Substitutions in a minibinder against RadC

A lone glutamate supplied the only acidic side chain in the site studied here, a patch of the DNA repair protein RadC from Paenibacillaceae that was otherwise rich in serines and nonpolar residues. Every structure and every change in binding described below was predicted by computation, and none was measured.

Target sequence: MENVQQHQVSLVRLQLIREEGFYSQPKVESPEEAQAVFRQLLTGETDREHLALLCLDTKHRPTAIQVVAVGTLDSLLVHPREVFKTAILANAASIICAHWHPSGDPEPSMADVKVTHRLMQAGELLGIKLLDHLILGAGDDYLSLKESGIMSSLATPEGTPPYNV

Starting binder: RKKVKELSIEEFKRLLLIYQAYALSQGIDTVEELFETEENKKLFIDHFKNKFGFSEEEIKELSKRILKYYRENN

Backbone model:
Amino acid sequence: MENVQQHQVSLVRLQLIREEGFYSQPKVESPEEAQAVFRQLLTGETDREHLALLCLDTKHRPTAIQVVAVGTLDSLLVHPREVFKTAILANAASIICAHWHPSGDPEPSMADVKVTHRLMQAGELLGIKLLDHLILGAGDDYLSLKESGIMSSLATPEGTPPYNV
Amino acid sequence: RKKVKELSIEEFKRLLLIYQAYALSQGIDTVEELFETEENKKLFIDHFKNKFGFSEEEIKELSKRILKYYRENN
Repeated sequence: MENVQQHQVSLVRLQLIREEGFYSQPKVESPEEAQAVFRQLLTGETDREHLALLCLDTKHRPTAIQVVAVGTLDSLLVHPREVFKTAILANAASIICAHWHPSGDPEPSMADVKVTHRLMQAGELLGIKLLDHLILGAGDDYLSLKESGIMSSLATPEGTPPYNV
Repeated sequence: RKKVKELSIEEFKRLLLIYQAYALSQGIDTVEELFETEENKKLFIDHFKNKFGFSEEEIKELSKRILKYYRENN
């Protein structure tokens, strides 16, 4: 009688769970329009930093939104895998990220720049490009890393994709 | 367009982040390393002339101010 050690290999499938959302504009073609969508997700200021993901289809319609990470007042942890896991499952053609500063000041930090760089590199590899990264402050105050020139300075030779295509 | 000497502290800090972003894209880790070699300086000058339309004199002035700021805050 032969004793054969066996190793279990699980059969898996993937599913994106969609919850009740909200109605928003039919297309996102500017940082101002992108901000408007993100502001529907979280209203007002919070005492914690939040990073949110907005997924867009090939016609720049917002199709999925998610809070990807919540940090303490002093830090926010973001790994590209957490952003792109959702983007892949949502079949995003492109993405936009937003980051709320608890201070109310939308001026980016070097940490924000480094996260943006990693997300840009991952998006290039995966074919799901990061169109912009917004820093959201108090009220309607925001900064677009695309419009600021930060993303163009981070960019590969191909440049950054436009909001509209 | 404002001259370099007329930039507010906020405008200057924004340009500093753009400097740091470009350095990051080139694998240059620190502001000090950015100014260590003529090769790094030339890459930086070429980027800011081509992308933002700064003159070489403006870039040199910005670089001096950035180094002063960095040394005073580190």

The binder had 74 residues, so every number above 100 belongs to the target. Along the binder's first helix, Arg14 formed a salt bridge with that glutamate, Glu107, and leaned on Leu143. Leu17 met Pro108 and Met110, Ile18 met Ile150, Gln20 touched Met110, Ala21 touched Leu154, and Leu24 lay against Lys114 and His117. Ser25 hydrogen-bonded to the backbone of Ser153. From the third helix, His47 also bonded to Ser153, and Phe52 covered Gly149. This design began as the current lead, against which each new step was judged.

Step 1 changed serine 25 to glutamate and phenylalanine 52 to tyrosine. Taken together, the substitutions appeared to disfavor predicted binding. Glu25 traded the backbone bond with Ser153 for a bond to His117, Tyr52 left Gly149, and His47 lost hold of Ser153. One new bond apparently could not repay those losses, and the starting design stayed.

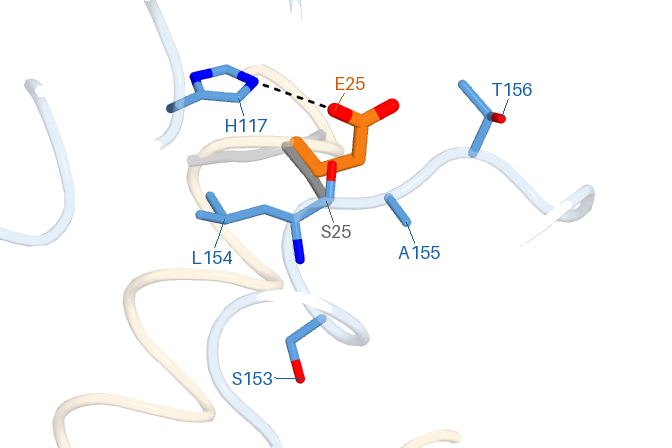
Serine 25 to glutamate near target His117, Ser153 and Leu154, with the old side chain gray, the new one orange and target residues blue. Dashes in these pictures mark polar contacts in a single prediction; the description keeps to bonds found in a majority of the models.

Step 2 changed glutamate 6 to aspartate and glutamine 26 to arginine. For this binder, modelled association was favored over the current lead. Gln26 had made no lasting contact, whereas Arg26 hydrogen-bonded to the backbone of Ser153 and Ala155 and rested on Thr156. Neighboring Ser25 gained contact with His117 and a bond to the Leu154 backbone. Arginine's long reach and multiple donors suit backbone carbonyls, making it the likelier contributor, since loop position 6 stayed off the target. Both substitutions were carried forward.

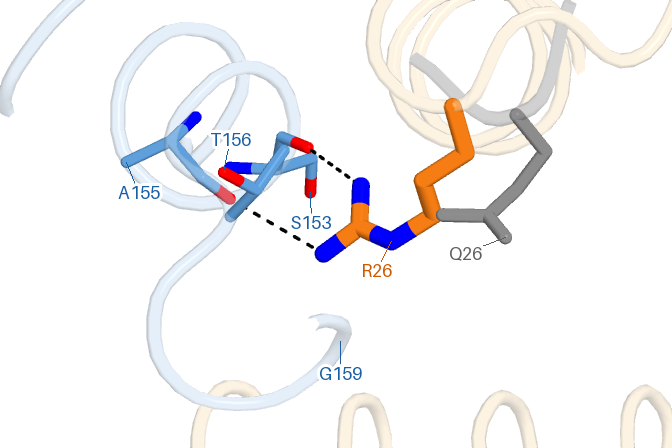
Glutamine 26 to arginine near target Ser153, Ala155 and Thr156.

In step 3, the arginine 14 to glutamine variant was predicted to bind far worse. Arg14 had held Glu107 and Leu143, but with glutamine the binder could not be placed reliably on the target. A shorter, neutral side chain cannot form a salt bridge, which suggested that the charge pair was an anchor. Arg14 was retained.

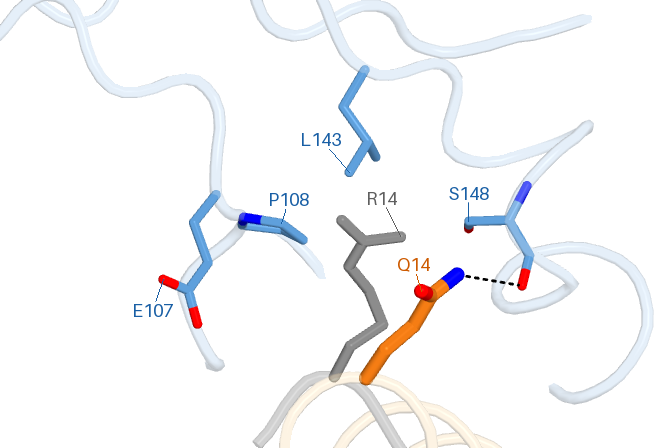
Arginine 14 to glutamine near target Glu107 and Leu143.

Step 4 assessed lysine 51 to glutamate, and the computed verdict was beneficial. On the third helix, Lys51 had merely rested against Ser152. Glu51 kept that contact and added a hydrogen bond, plausibly the source of the gain, as a carboxylate readily accepts one from serine. This variant became the current lead.

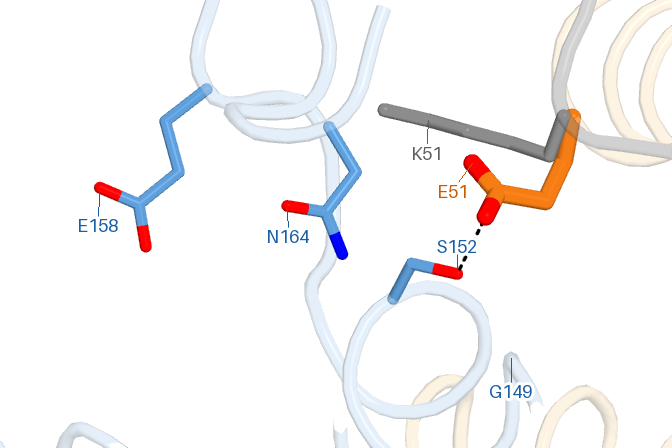
Lysine 51 to glutamate near target Gly149 and Ser152.

Step 5 changed leucine 24 to tryptophan and histidine 47 to tyrosine. As a pair, they appeared to weaken predicted binding. Trp24 kept leucine's partners and also reached Leu154, but Tyr47 only grazed Ser153, losing histidine's hydrogen bond. Although Ile18 and Tyr22 picked up contacts with Ser153, Ser25 and Arg26 lost bonds to the target backbone. The lost polar contacts may have outweighed the gains, and neither substitution was kept.

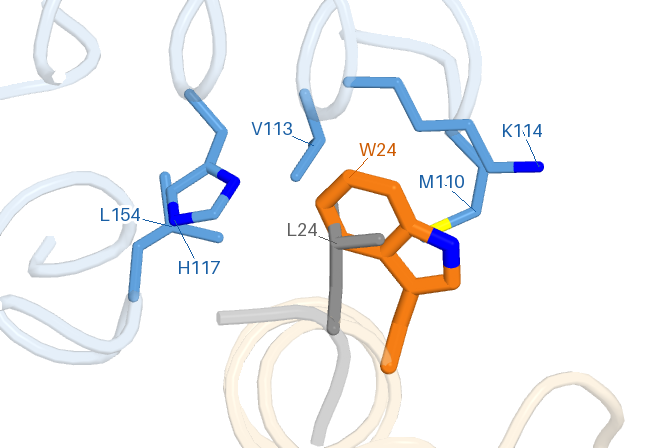
Leucine 24 to tryptophan near target Met110, Lys114, His117 and Leu154.

Step 6 changed phenylalanine 48 to methionine and phenylalanine 54 to tyrosine. Predicted association was favored over that of the current lead. Neither position, one in the third helix and one in a loop, touched the target consistently before or after, so the contacts did not explain the gain. Both substitutions were carried forward.

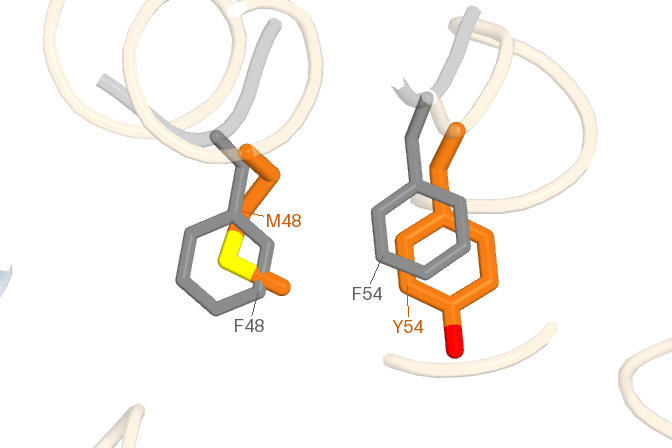
Phenylalanine 48 to methionine and phenylalanine 54 to tyrosine, with no target residue close enough to draw.

In step 7, the variant with leucine 17 to phenylalanine and asparagine 40 to tryptophan was expected to bind worse. Phe17 added Ser109 and Ile150 to leucine's contacts with Pro108 and Met110, while position 40, on the third helix, remained off the interface. The ring may have fitted poorly despite touching more, or Trp40 may have disturbed the binder itself. The pair was dropped.

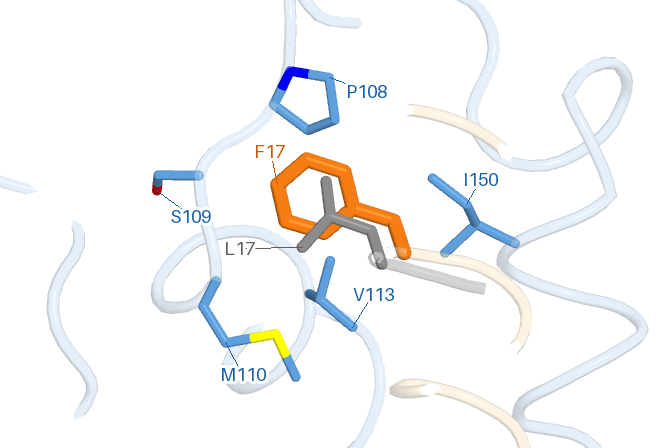
Leucine 17 to phenylalanine near target Pro108, Met110 and Ile150.

Step 8 tested isoleucine 18 to asparagine with arginine 26 to glycine, and the computed verdict was strongly detrimental. Ile18 had only brushed Ser148, Ile150 and Ser153, and Asn18 hydrogen-bonded to them. Gly26, however, lost all of arginine's contacts, and Ser25 let go of His117 and the Leu154 backbone. Those losses, or the cost of stripping water from asparagine, could have outweighed the new bonds. The current lead stood.

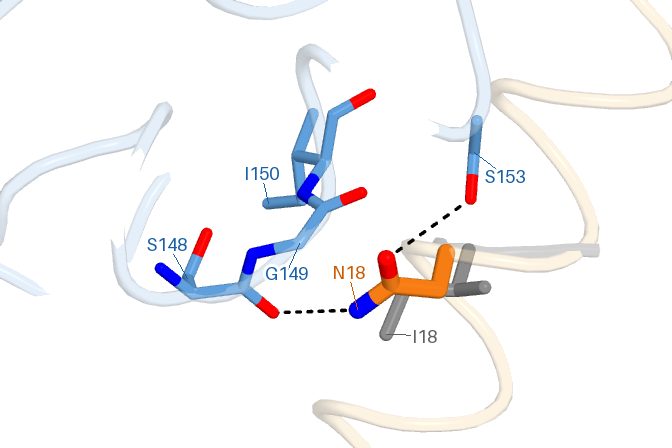
Isoleucine 18 to asparagine near target Ser148, Ile150 and Ser153.

Step 9 changed leucine 34 to isoleucine and glutamate 36 to aspartate. Together they appeared neutral for predicted binding. Both were conservative changes in the second helix, and neither old nor new side chains engaged the target. They were not adopted.

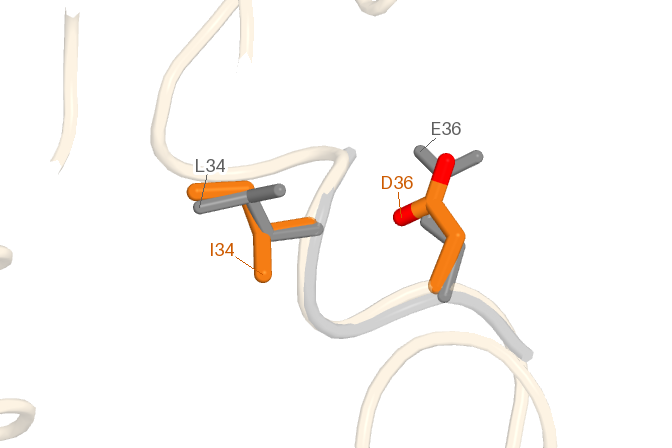
Leucine 34 to isoleucine and glutamate 36 to aspartate, with no target residue near enough to show.

Step 10 changed glutamine 20 to leucine and phenylalanine 52 to leucine. Modelled association was heavily disfavored relative to the current lead. Leu20 still met Met110, but Leu52 left Gly149 and only skimmed Ser153. Ser25 and Arg26 lost bonds to the target backbone, despite extra packing along the first helix. Glycine leaves backbone exposed for a flat ring to cover, so losing phenylalanine may have mattered, though it was not tested alone. Both substitutions were discarded.

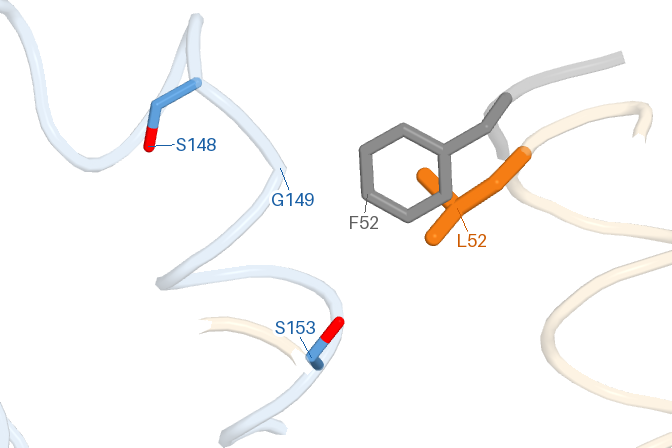
Phenylalanine 52 to leucine near target Gly149 and Ser153.

In step 11, the variant with tyrosine 22 to histidine and arginine 26 to isoleucine was predicted to bind worse. Position 22, on the first helix, made only glancing contact with Ser153 either way. Ile26, whose side chain cannot donate hydrogen bonds, lost arginine's contacts, and Ser25 again released His117 and the Leu154 backbone. That seemed the likelier cause, and the current lead was unchanged.

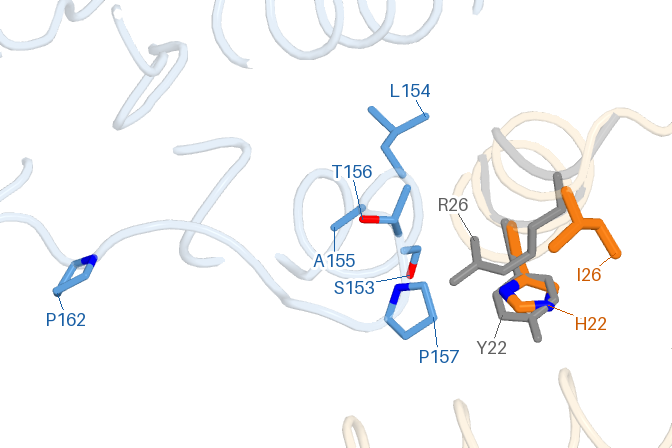
Arginine 26 to isoleucine and tyrosine 22 to histidine near target Ser153, Ala155 and Thr156.

Step 12 assessed leucine 24 to tyrosine, and the computed effect was inconsequential. Tyr24 kept Lys114 and His117 and added Met110, while Ser25 and Arg26 exchanged some contacts around Leu154 and Ala155 for others. The position seemed to accommodate a ring without profiting from it, and Leu24 stayed.

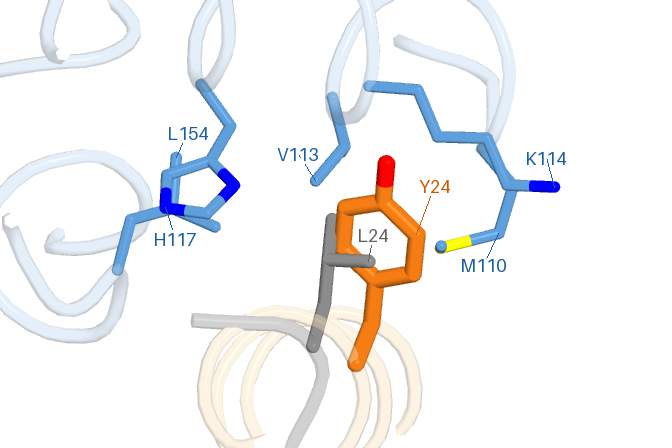
Leucine 24 to tyrosine near target Met110, Lys114 and His117.

Step 13 changed arginine 14 to lysine and leucine 17 to alanine. In combination, they appeared to disfavor modelled binding. Lys14 kept Leu143 but lost Glu107, which paired with the binder's Lys13 instead. The small Ala17 touched Pro108 and Ile150 but no longer reached Met110. The replacement salt bridge may have softened the damage, but the variant was set aside.

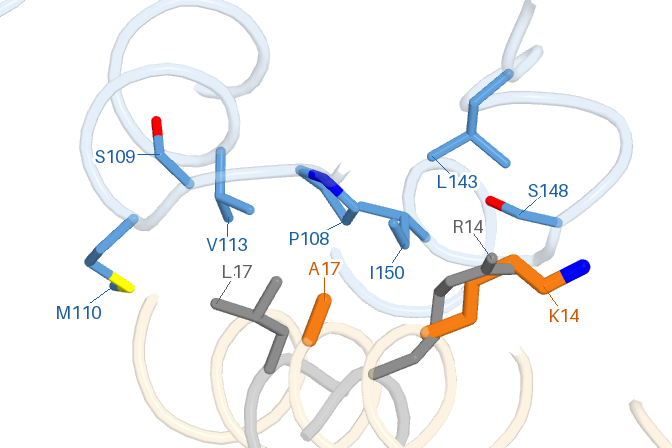
Arginine 14 to lysine and leucine 17 to alanine near target Pro108, Met110 and Leu143.

Step 14 changed isoleucine 18 to histidine and arginine 26 to phenylalanine. For this binder, predicted association fell far below the current lead. His18 bonded to the Ser148 backbone and settled against Gly149 and Ile150, but Phe26 found no stable partner, and both Ser25 and His47 lost hydrogen bonds. As in step 8, new contacts at position 18 apparently could not make up for losses around position 26. Neither substitution was kept.

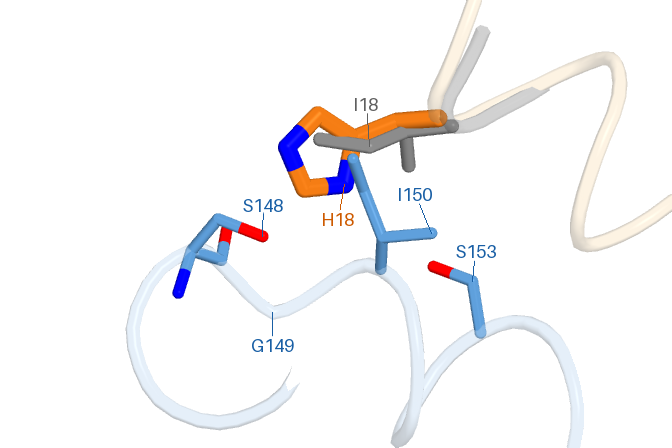
Isoleucine 18 to histidine near target Ser148, Gly149 and Ile150.

In step 15, the variant with leucine 24 to valine and phenylalanine 52 to tyrosine was expected to bind far worse. Val24 lost Lys114 and scarcely reached Met110 or His117, while Tyr52 stayed on Gly149 and bonded to its backbone and to Ser153. Valine is shorter than leucine and less suited to helices, which could explain the decline. Yet Tyr52 had also accompanied a setback in step 1, so it could not be cleared. Both were dropped.

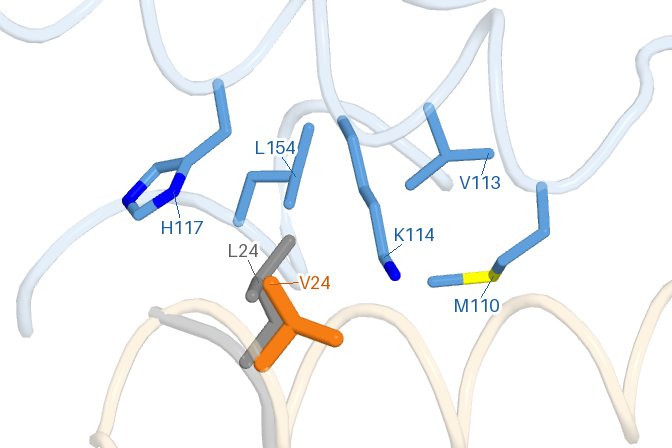
Leucine 24 to valine near target Met110, Lys114 and His117.

Step 16 tested lysine 60 to glutamate, and the computed verdict was neutral. This fourth-helix position had no persistent contact with the target under either charge, and the substitution was not carried forward.

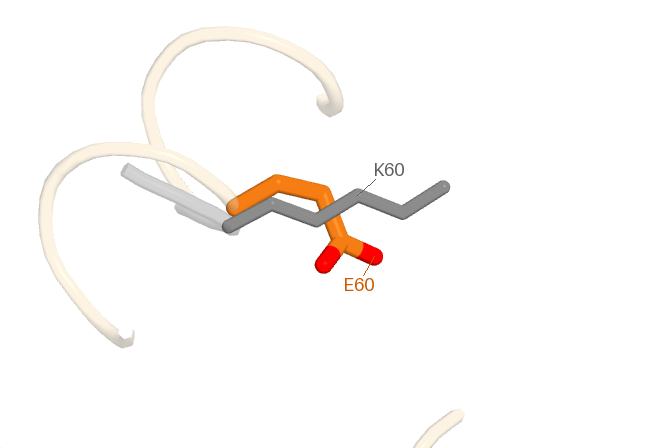
Lysine 60 to glutamate, with no target residue close enough to draw.

Step 17 changed arginine 26 to tryptophan. Taken on its own, it appeared to disfavor predicted binding. Trp26 lay against Thr156, Pro157 and Thr160 but gave up the backbone bonds to Ser153 and Ala155, and Ser25 lost His117 and its bond to Leu154. By isolating position 26, this step suggested that hydrogen bonding there was worth more than broad packing. Arg26 remained.

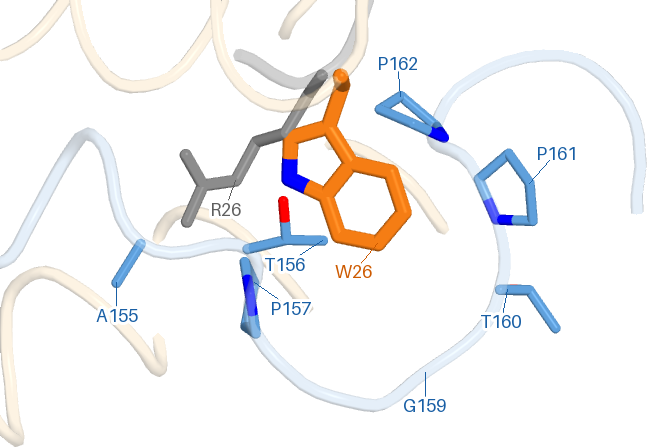
Arginine 26 to tryptophan near target Thr156, Pro157 and Thr160.

Step 18 combined arginine 26 to tryptophan with histidine 47 to asparagine. Modelled association was strongly disfavored relative to the current lead. The binder shifted on the target, leaving Trp26 against Pro162, Asn47 detached from Ser153, and Glu51 without its bond to Ser152. The steeper decline than in step 17 implied that His47 helped position the binder, at least when Arg26 was absent. The pair was rejected.

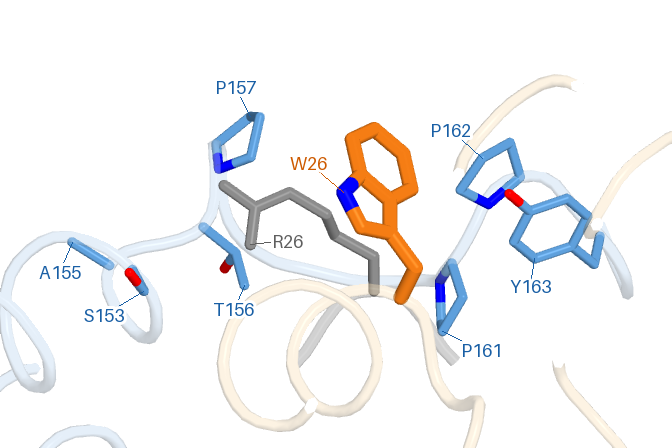
Arginine 26 to tryptophan near target Ser153, Thr156 and Pro162.

The best design overall came from step 6 and was predicted to bind far better than the start, with a confidently modelled interface. It carried glutamate 6 to aspartate, glutamine 26 to arginine, phenylalanine 48 to methionine, lysine 51 to glutamate and phenylalanine 54 to tyrosine.

Final binder: RKKVKDLSIEEFKRLLLIYQAYALSRGIDTVEELFETEENKKLFIDHMKNEFGYSEEEIKELSKRILKYYRENN

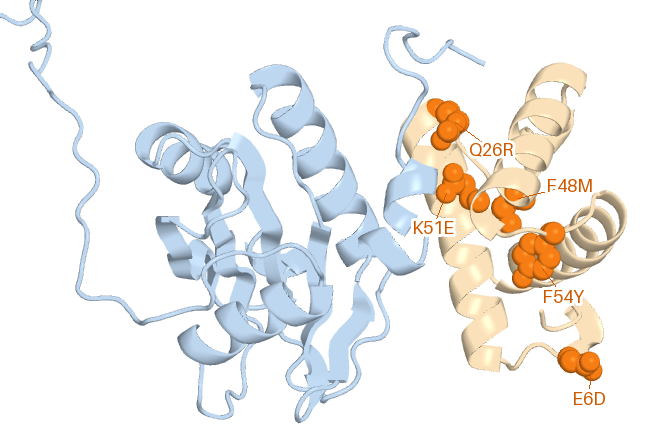
The whole final complex, with the target pale blue, the binder pale orange and side chains that differ from the start as orange spheres.

Against this target, the predictions favored a first helix secured by arginines, one at binder position 14 for Glu107 and one at 26 for the backbone of Ser153 and Ala155. Between them, they favored leucine at 17 against Pro108 and Met110, and leucine or tyrosine at 24 against Lys114 and His117. Ile18, Gln20 and the small Ser25 were not bettered, and Ala21 was never varied. On the third helix, they favored glutamate at 51 to bond with Ser152, histidine at 47 to bond with Ser153, and phenylalanine at 52 over Gly149.

The predictions most directly disfavored removing the charge at 14 or trading arginine's hydrogen bonds at 26 for bulk. Paired substitutions argued, less certainly, against enlarging or shrinking Leu17, shortening Leu24, making position 18 polar, or replacing Ser25, His47 or Phe52. Added contacts brought no predicted benefit when they came at the expense of the hydrogen bonds along the target's stretch from Ser152 to Ala155.